Researcher: How does a small helical protein grip a patch where oily methionine, leucine and phenylalanine side chains lie among charged arginines and polar loops? It has to cover the greasy surface without burying polar groups that lack a partner. That is the problem at this site on PTS sugar transporter subunit IIA from Phyllobacteriaceae.

The target sequence is: MDILDLLHPRDVYVRKLATAKRPLLRQFADHFADRSRLPPDVVFAALLNRERLGSTGIGNGVALPHAFVHHKPSAALAILQRPIWFRTPDGLPVDIVLAVIWPRDHAMEFMQALSRVCRLLSRSELRENIRCASSPEEVLTRLQDAVDGRPGEPALAMLAGQTRREGRL

The starting minibinder, 70 residues long, is: MEESKEEIREFREMLKSLEKEMEKAKKKLKEASSSNGEKKEAPQEFLVLKFLYVFIKHLLKEAEREREEE

Backbone model:
């Protein structure tokens, strides 16, 4: 399972406003809680605890905050209006943030999926393309164009407004 | 318990493989510096490998702790 397959237009934010890492992680926790039965404080604590082990920034303005929670895989992507400090090893602030929550009992699958998306977001052309996108749908289209060979499926999800397999609330 | 031991073994093998890839990426950075070449991809490659290494090392520590508590 690829992390990008978890994203629908409602999971993507363009020109997102966030003042710092901690408030942004709160916003992601609220996002995941709105789509699940998870308490937002549980998700927030999990994201913070992972960050305390070391920055999830991978350089060139990209961070991948993540946590294990008892919930199906879920993701959210924010393209920030202003970059924020994420303690990234290259010393650059972050404006592309892909948050992921995943069940602990599938950690190997998560690591493999995380590796693939890291390689994708290492492409400078793709990062600039999604930074310049004006809508969540445009971000998703540009991500899918970079993957190649998926011409119908992601477009249908964006156009149809598909809901992921989460509890209805 | 056999699944737990297999997971630990797999994480250790992955860490060894990542260490080798990280040394290769370091060498590319050193050579790019010397050649006044393009450095962007090499630095990103090393940072991604480092990120994965730290993550897997954390997972290994968790798996080892869980086994010791049994």
């Amino acid at each position: 399972m690829d992390i990008l397959d978890l994203l629908h237009p409602r999971d993507v934010y363009v020109r997102k406003l966030a003042t710092a890492k901690r408030p942004l992680l709160r916003q992601f926790a609220d996002h995941f809680a709105d789509r699940s039965r998870l308490p937002p404080d549980v998700v927030f604590a999990a994201l913070l605890n992972r960050e305390r082990l070391g920055s999830t920034g991978i350089g060139n303005g990209v961070a991948l905050p993540h946590a294990f929670v008892h919930h199906k895989p879920s993701a959210a992507l924010a393209i920030l209006q202003r970059p924020i400090w994420f303690r990234t090893p290259d010393g650059l602030p972050v404006d592309i943030v892909l948050a992921v929550i995943w069940p602990r009992d599938h950690a190997m699958e998560f690591m493999q999926a995380l590796s693939r998306v890291c390689r994708l977001l290492s492409r400078s052309e793709l990062r600039e393309n999604i930074r310049c996108a004006s809508s969540p749908e445009e971000v998703l289209t540009r991500l899918q164009d970079a993957v190649d060979g998926r011409p119908g499926e992601p477009a249908l999800a964006m156009l149809a407004g598909q809901t992921r397999r989460e509890g209805r609330l | 318990m056999e699944e737990s031991k297999e997971e630990i073994r797999e994480f250790r093998e992955m860490l060894k493989s990542l260490e080798k890839e990280m040394e290769k990426a370091k060498k590319k950075l050193k050579e790019a510096s010397s050649s006044n070449g393009e450095k962007k991809e090499a630095p990103q490659e090393f940072l991604v490998l480092k990120f994965l290494y730290v993550f897997i090392k954390h997972l290994l520590k968790e798996a080892e702790r869980e086994r010791e508590e049994e």

Modeller: Every structure and every effect on binding here is a model's prediction, with no laboratory measurement behind it. The binder presents two helices, with helix 2 supplying most of the starting interface. All replacements are in the binder, and each mutant is compared with the parent sequence, meaning the best design up to that point.

Researcher: What happens with methionine 14 to phenylalanine, glutamate 45 to glutamine and glutamate 62 to glycine?

Modeller: Computed binding goes down. In the parent, Met14 on helix 1 rests against target Met108, while on helix 2 Glu45 has no steady partner and Glu62 forms a salt bridge with target Arg104. Glycine removes that charge and tends to loosen helices, but the mutant cannot be placed reliably, so the cause is uncertain.

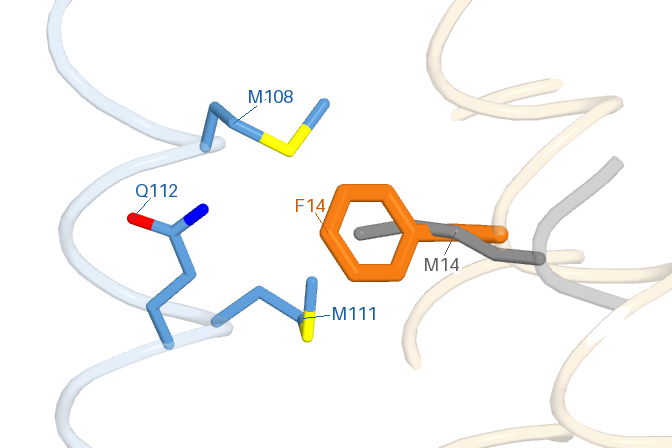
Methionine 14 to phenylalanine, with the old side chain gray, the new one orange, and target Met108, Met111 and Gln112 blue. These views use one predicted model apiece and draw its polar contacts as dashes; the discussion ignores those that don't recur across predictions.

Researcher: And alanine 25 to valine with glutamate 62 to glutamine?

Modeller: This is expected to be a weaker binder. Ala25 on helix 1 makes no lasting target contact. Glutamine keeps the size of Glu62 but lacks the charge that pairs with target Arg104, a possible cost, though there is no trustworthy structure to check.

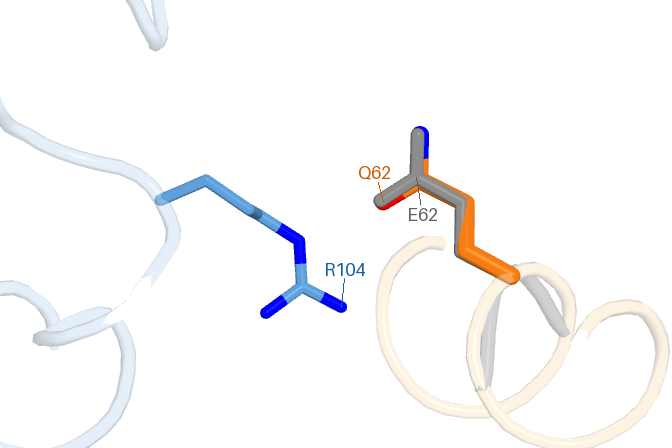
Glutamate 62 to glutamine beside target Arg104, overlaid on the parent's pose.

Researcher: What about phenylalanine 51 to lysine, histidine 58 to phenylalanine and leucine 59 to methionine?

Modeller: Computed binding falls steeply. Along helix 2, Phe51 nestles among target Thr56, Ile58, Leu64, His66, Leu114 and Cys118, while His58 meets target Leu53 and Leu59 meets target Phe68. Burying lysine's charge in that largely nonpolar pocket would probably be costly, but the mutant's placement is unresolved and three residues change together.

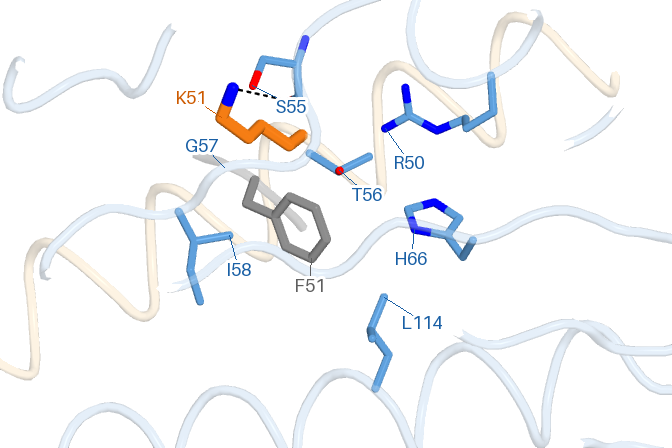
Phenylalanine 51 to lysine among target Thr56, Ile58, His66 and Leu114.

Researcher: How does glutamine 44 to leucine fare with alanine 63 to glutamine?

Modeller: It is inferior by the score. Gln44, early in helix 2, hydrogen-bonds to target Asn60 and the backbone of target Ile58; Ala63, at the far end, only grazes target Arg104. Leucine's side chain cannot make those bonds, which may matter, although no dependable pose emerges.

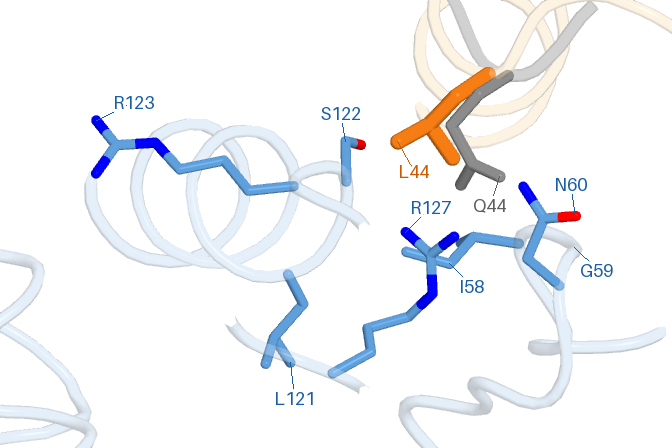
Glutamine 44 to leucine on the parent's pose, near target Ile58, Asn60 and Ser122.

Researcher: Take glutamate 7 to asparagine and histidine 58 to glutamine.

Modeller: Computed binding is about unchanged, so the parent stays. Position 7 on helix 1 gives up a marginal touch on target Arg104. Gln58 leans on target Leu53 as histidine does, suggesting that this contact needs no ring.

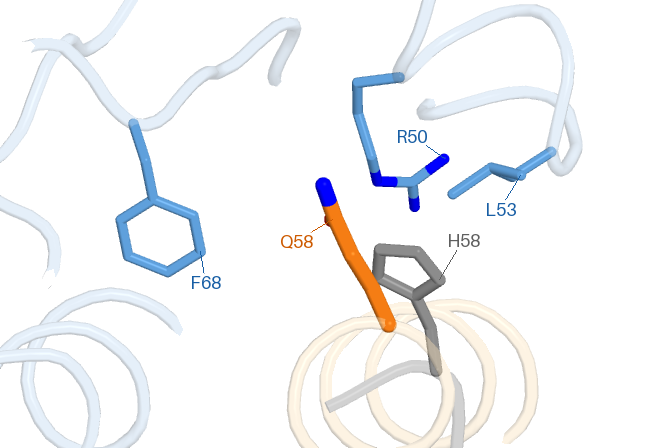
Histidine 58 to glutamine with target Arg50, Leu53 and Phe68.

Researcher: What of glutamate 7 to tryptophan and glutamine 44 to threonine?

Modeller: The mutant is roughly level by the score and is not kept. Trp7 finds no steady partner. The shorter Thr44 loses the bond to the target's Ile58 backbone but still bonds to its Asn60 and touches its Ser122. New contacts elsewhere, including binder Phe11 against target Met111, may compensate.

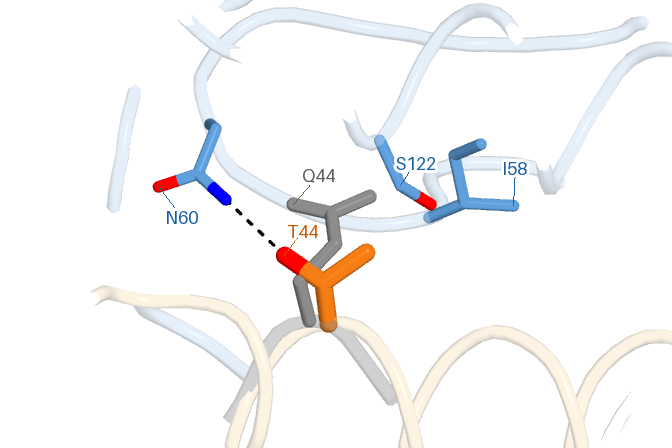
Glutamine 44 to threonine near target Ile58, Asn60 and Ser122, with the parent overlaid on the new pose.

Researcher: And lysine 24 to glutamate with alanine 25 to valine?

Modeller: Computed binding goes up, and this becomes the parent sequence. Neither helix 1 position holds a target contact before or after, and binder Phe51 even loses its touch on target Leu64. The contacts do not explain the gain.

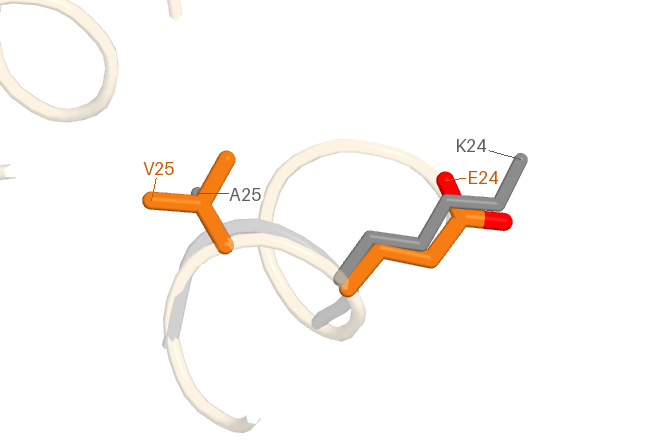
Lysine 24 to glutamate and alanine 25 to valine, with no target residue near enough to draw.

Researcher: What follows from glutamate 10 to aspartate and glutamate 45 to glutamine?

Modeller: The mutant is expected to be a stronger binder, and both replacements carry forward. Asp10 on helix 1 keeps the negative charge and the contact with target Met108 on a shorter side chain. Position 45 sheds its charge and still has no steady partner. With the contacts alike, the reason stays open.

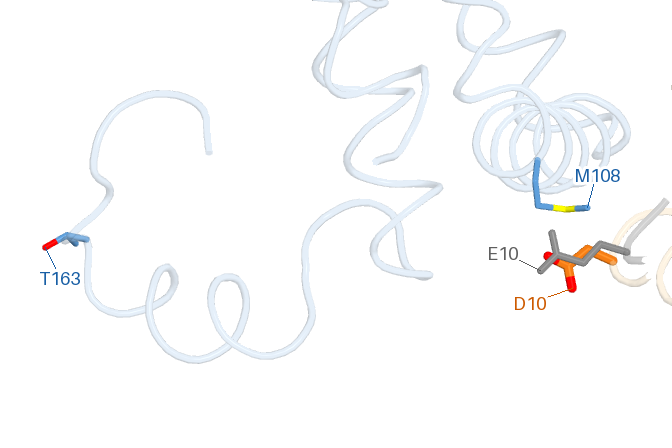
Glutamate 10 to aspartate with target Met108 and Thr163.

Researcher: How about phenylalanine 51 to glutamine and glutamate 62 to alanine?

Modeller: Computed binding holds about steady, and the parent is retained. Gln51 leaves target Thr56, His66, Leu114 and Cys118, lies against target Ile58 and Pro89, and hydrogen-bonds to the target's Gly57 backbone. The binder shifts, and its Gln44 loses its hydrogen bonds. Glu62 has no stable contact in this parent, so alanine may cost little. The altered arrangement seems to accommodate a polar residue at 51.

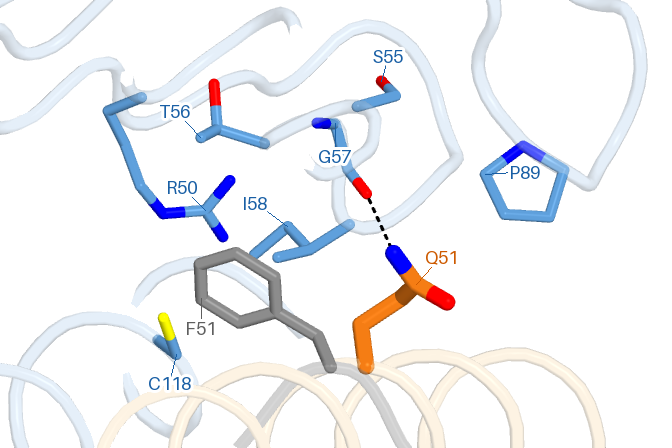
Phenylalanine 51 to glutamine near target Gly57, Ile58 and Pro89.

Researcher: And phenylalanine 51 to tyrosine with leucine 52 to asparagine?

Modeller: That mutant is far inferior by the score. In a shifted pose, Tyr51 lies along the target loop from Ser55 to Ile58 and bonds to the Gly57 backbone, abandoning target His66, Leu114 and Cys118. Position 52 trades target Leu114 and Ser115 for Met111. Binder Asp10 and Phe11 lose target Met108, and binder Glu21 loses its salt bridge to target Arg119. Helix 1 gains other contacts, but making two neighbouring hydrophobic residues more polar may be too much.

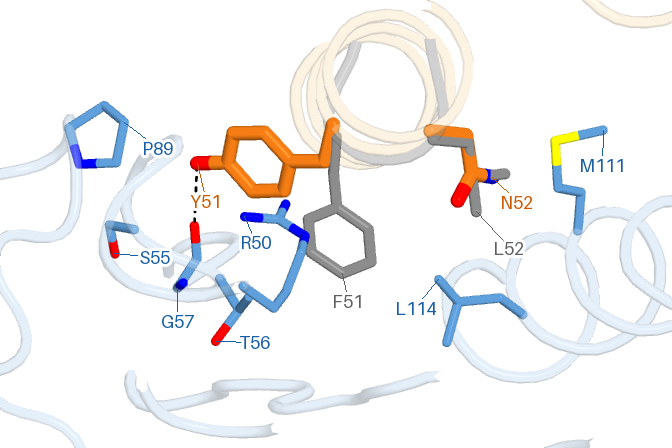
Phenylalanine 51 to tyrosine and leucine 52 to asparagine, with target Thr56, Gly57, Met111 and Leu114.

Researcher: What does methionine 14 to phenylalanine do alongside leucine 47 to asparagine?

Modeller: Computed binding rises, giving a new parent sequence. Phe14 covers target Met108 and Met111 as methionine does, and a flat ring plausibly suits those flexible, sulfur-bearing side chains. On helix 2, Asn47 keeps target Pro89 but lets go of target Ile58 and Asp90, while binder Phe11 gains target Ala107. Neither replacement can be credited alone.

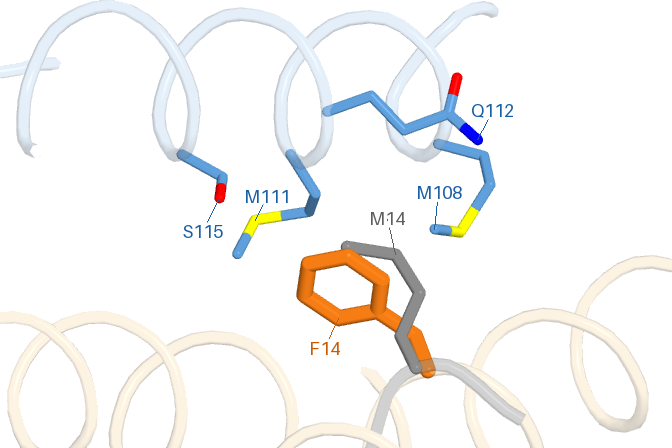
Methionine 14 to phenylalanine with target Met108, Met111, Gln112 and Ser115.

Researcher: Consider aspartate 10 to leucine, phenylalanine 14 to isoleucine and glutamine 44 to phenylalanine.

Modeller: A much weaker binder is expected. Leu10 and Ile14 both touch target Met108, but position 14 loses target Met111. Phe44 spreads over the target's Ile58 to Asn60 loop and its Val62, Leu121 and Ser122, without glutamine's hydrogen bonds. Although binder Asn47 picks up the bond to the target's Ile58 backbone, binder Phe11 and Glu21 lose contacts. Wider packing at 44 apparently cannot offset these losses.

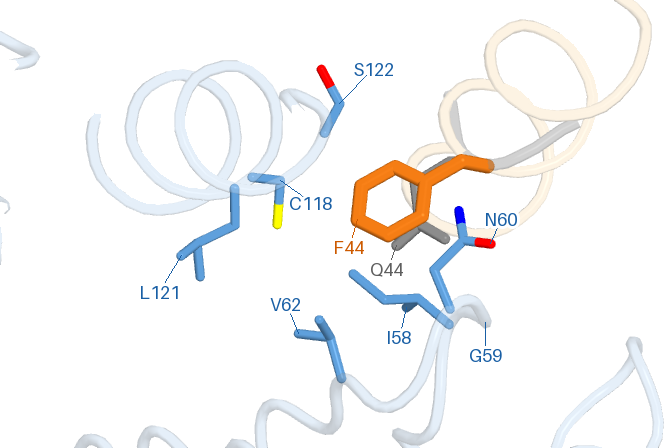
Glutamine 44 to phenylalanine among target Ile58, Asn60, Val62, Leu121 and Ser122.

Researcher: What about phenylalanine 55 to glutamine and isoleucine 56 to phenylalanine?

Modeller: Computed binding drops sharply. Phe55, midway along helix 2, sits among target Arg50, His66, Phe68, Phe110 and Met111. Glutamine hydrogen-bonds to that arginine and histidine but loses both phenylalanines. Phe56 keeps isoleucine's contact with target Met111, while binder Phe14 loses its own. Lost aromatic packing is a likely cost, though the extra bulk at 56 could contribute.

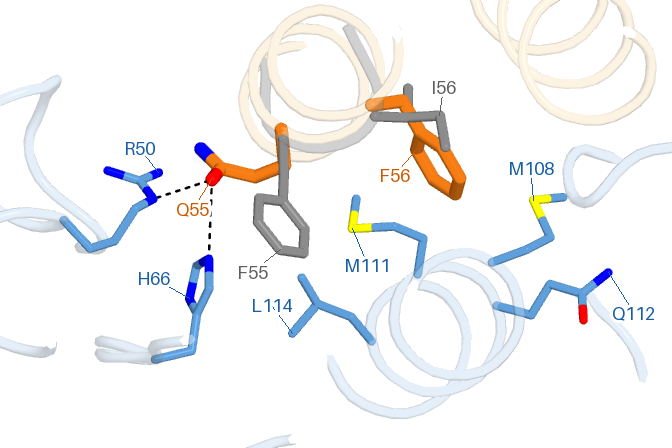
Phenylalanine 55 to glutamine and isoleucine 56 to phenylalanine, with target Arg50, His66 and Met111.

Researcher: And glutamate 6 to arginine, glutamine 44 to histidine and isoleucine 56 to alanine?

Modeller: This mutant is superior by the score, and all three replacements enter the parent sequence. His44 keeps the hydrogen bond to target Asn60 and exchanges the one to the target's Ile58 backbone for one to its Ser122. Histidine offers both a packing face and polar nitrogens, which may suit this polar edge. Position 6 on helix 1 remains without a partner, and Ala56 now only brushes target Met111. Their separate shares are unknown.

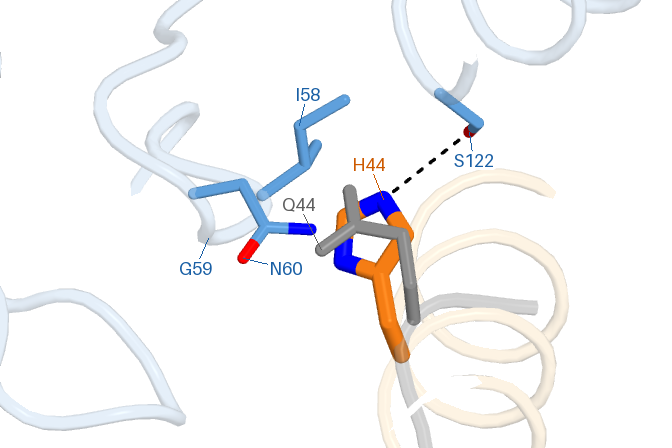
Glutamine 44 to histidine with target Ile58, Gly59, Asn60 and Ser122.

Researcher: How do aspartate 10 to glutamine and lysine 28 to glutamine fare?

Modeller: Computed binding is much the same, so neither is adopted. Gln10 still rests on target Met108, suggesting that this contact needs no charge. Position 28 on helix 1 engages the target in neither form.

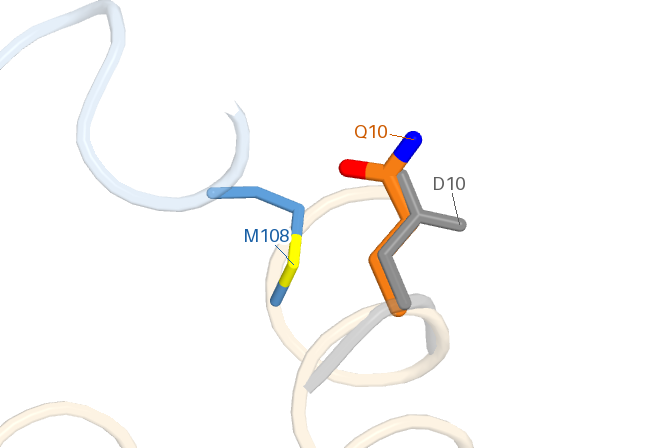
Aspartate 10 to glutamine beside target Met108.

Researcher: Take glutamate 7 to isoleucine, phenylalanine 51 to alanine and histidine 58 to methionine.

Modeller: It is expected to be a far weaker binder. Ile7 cannot form the salt bridge that Glu7 makes with target Arg104 in this parent. Ala51 retains only target Ile58 from the ring's pocket, while Met58 touches target Arg50 as well as Leu53. The binder moves, and its His44 loses the bond to target Ser122. An underfilled pocket and the lost charge pair are both plausible causes.

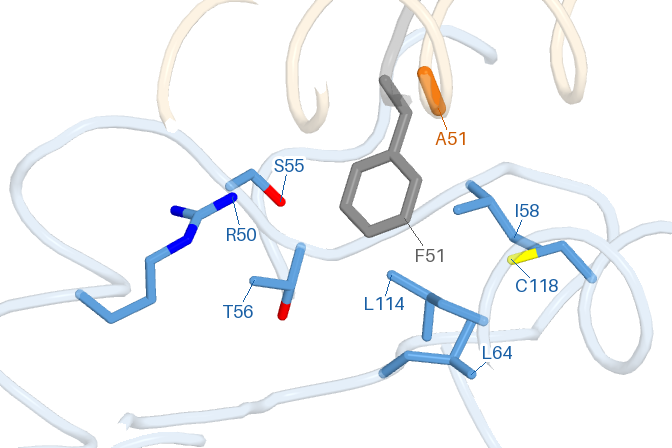
Phenylalanine 51 to alanine among target Thr56, Ile58, Leu114 and Cys118.

Researcher: What comes of glycine 37 to lysine and alanine 63 to phenylalanine?

Modeller: By the score it is about even, and the parent stands. Position 37, in the binder's loop, has no target partner either way. Phe63 reaches target Arg104 and Ala107, where alanine scarcely meets the arginine. That arginine also swaps a salt bridge from binder Glu7 to binder Glu66, with no evident net benefit.

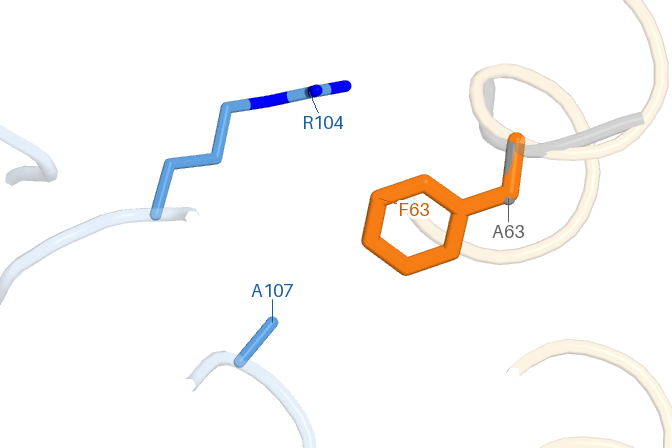
Alanine 63 to phenylalanine beside target Arg104 and Ala107.

Researcher: And phenylalanine 14 to leucine, asparagine 47 to tryptophan and glutamate 62 to tyrosine?

Modeller: Computed binding goes down a long way. Leu14 keeps both target methionines but loses target Gln112. Trp47 touches target Asp90 as well as Pro89. Tyr62 merely lies against target Arg104, where this parent's glutamate forms a salt bridge, and binder Phe55 loses target Leu53. The missing charge, the lost ring at 14 and the bulk at 47 could each contribute.

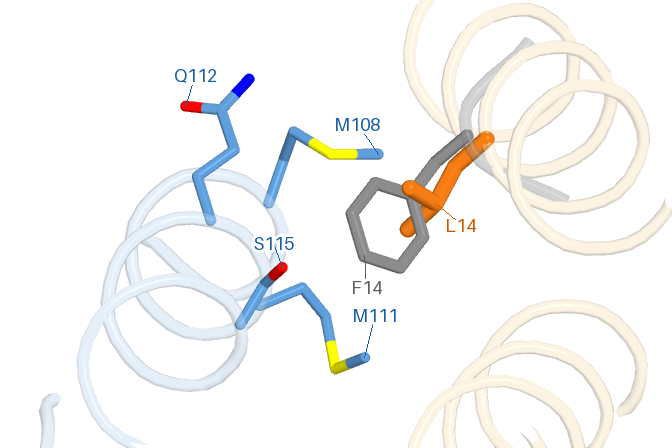
Phenylalanine 14 to leucine with target Met108, Met111, Gln112 and Ser115.

Researcher: What about glycine 37 to lysine with histidine 58 to arginine?

Modeller: Binding is expected to be similar, so the parent remains. Lys37 again finds no partner. Arg58 preserves the contact with target Leu53, perhaps through its hydrocarbon stem, while binder Phe55 trades target Arg50 and Leu53 for Leu114.

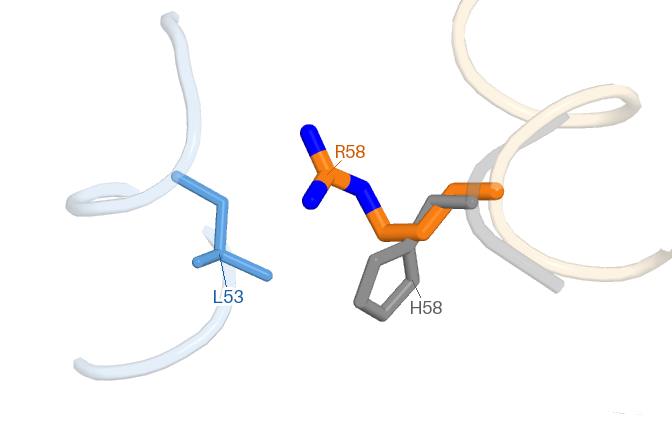
Histidine 58 to arginine beside target Leu53.

Researcher: Which design comes out best overall?

Modeller: The current parent, which is far superior to the start by the score. It carries Arg6, Asp10, Phe14, Glu24, Val25, His44, Gln45, Asn47 and Ala56, and its interface is predicted with confidence.

Its sequence is: MEESKREIRDFREFLKSLEKEMEEVKKKLKEASSSNGEKKEAPHQFNVLKFLYVFAKHLLKEAEREREEE

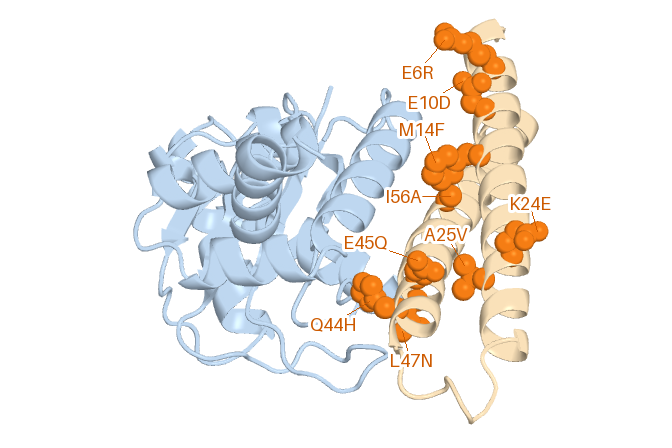
The whole final complex, with the target pale blue, the binder pale orange and side chains that differ from the start as orange spheres.

Researcher: So what does this target want from a binder?

Modeller: The predictions favor a hydrophobic face on helix 2. Phe51 fills the pocket around target Ile58, His66, Leu114 and Cys118, and Phe55 meets target Phe68, Phe110 and Met111, supported by binder Val48, Leu52 and Leu59. From helix 1, Phe11 and Phe14 cover target Met108 and Met111.

Around that core they favor polar partners: a hydrogen-bonding residue such as histidine at 44 for target Asn60 and Ser122, a modest side chain at 47 beside target Pro89, and glutamates at 7 and 62 for target Arg104 and at 21 for target Arg119, although those salt bridges come and go between designs. Binder positions 10 and 58 accept several polar side chains, and 56 can be small.

They disfavor mutants with lysine, alanine or tyrosine at 51, although glutamine is tolerated there in a shifted pose. The same caution applies to polar replacements at 52 or 55, purely hydrophobic ones at 44, and isoleucine or leucine in place of the ring at 14. Each of these comes with other replacements, so the best-supported preference is the overall pattern: aromatic packing at the centre, with hydrogen bonds and complementary charges at the rim.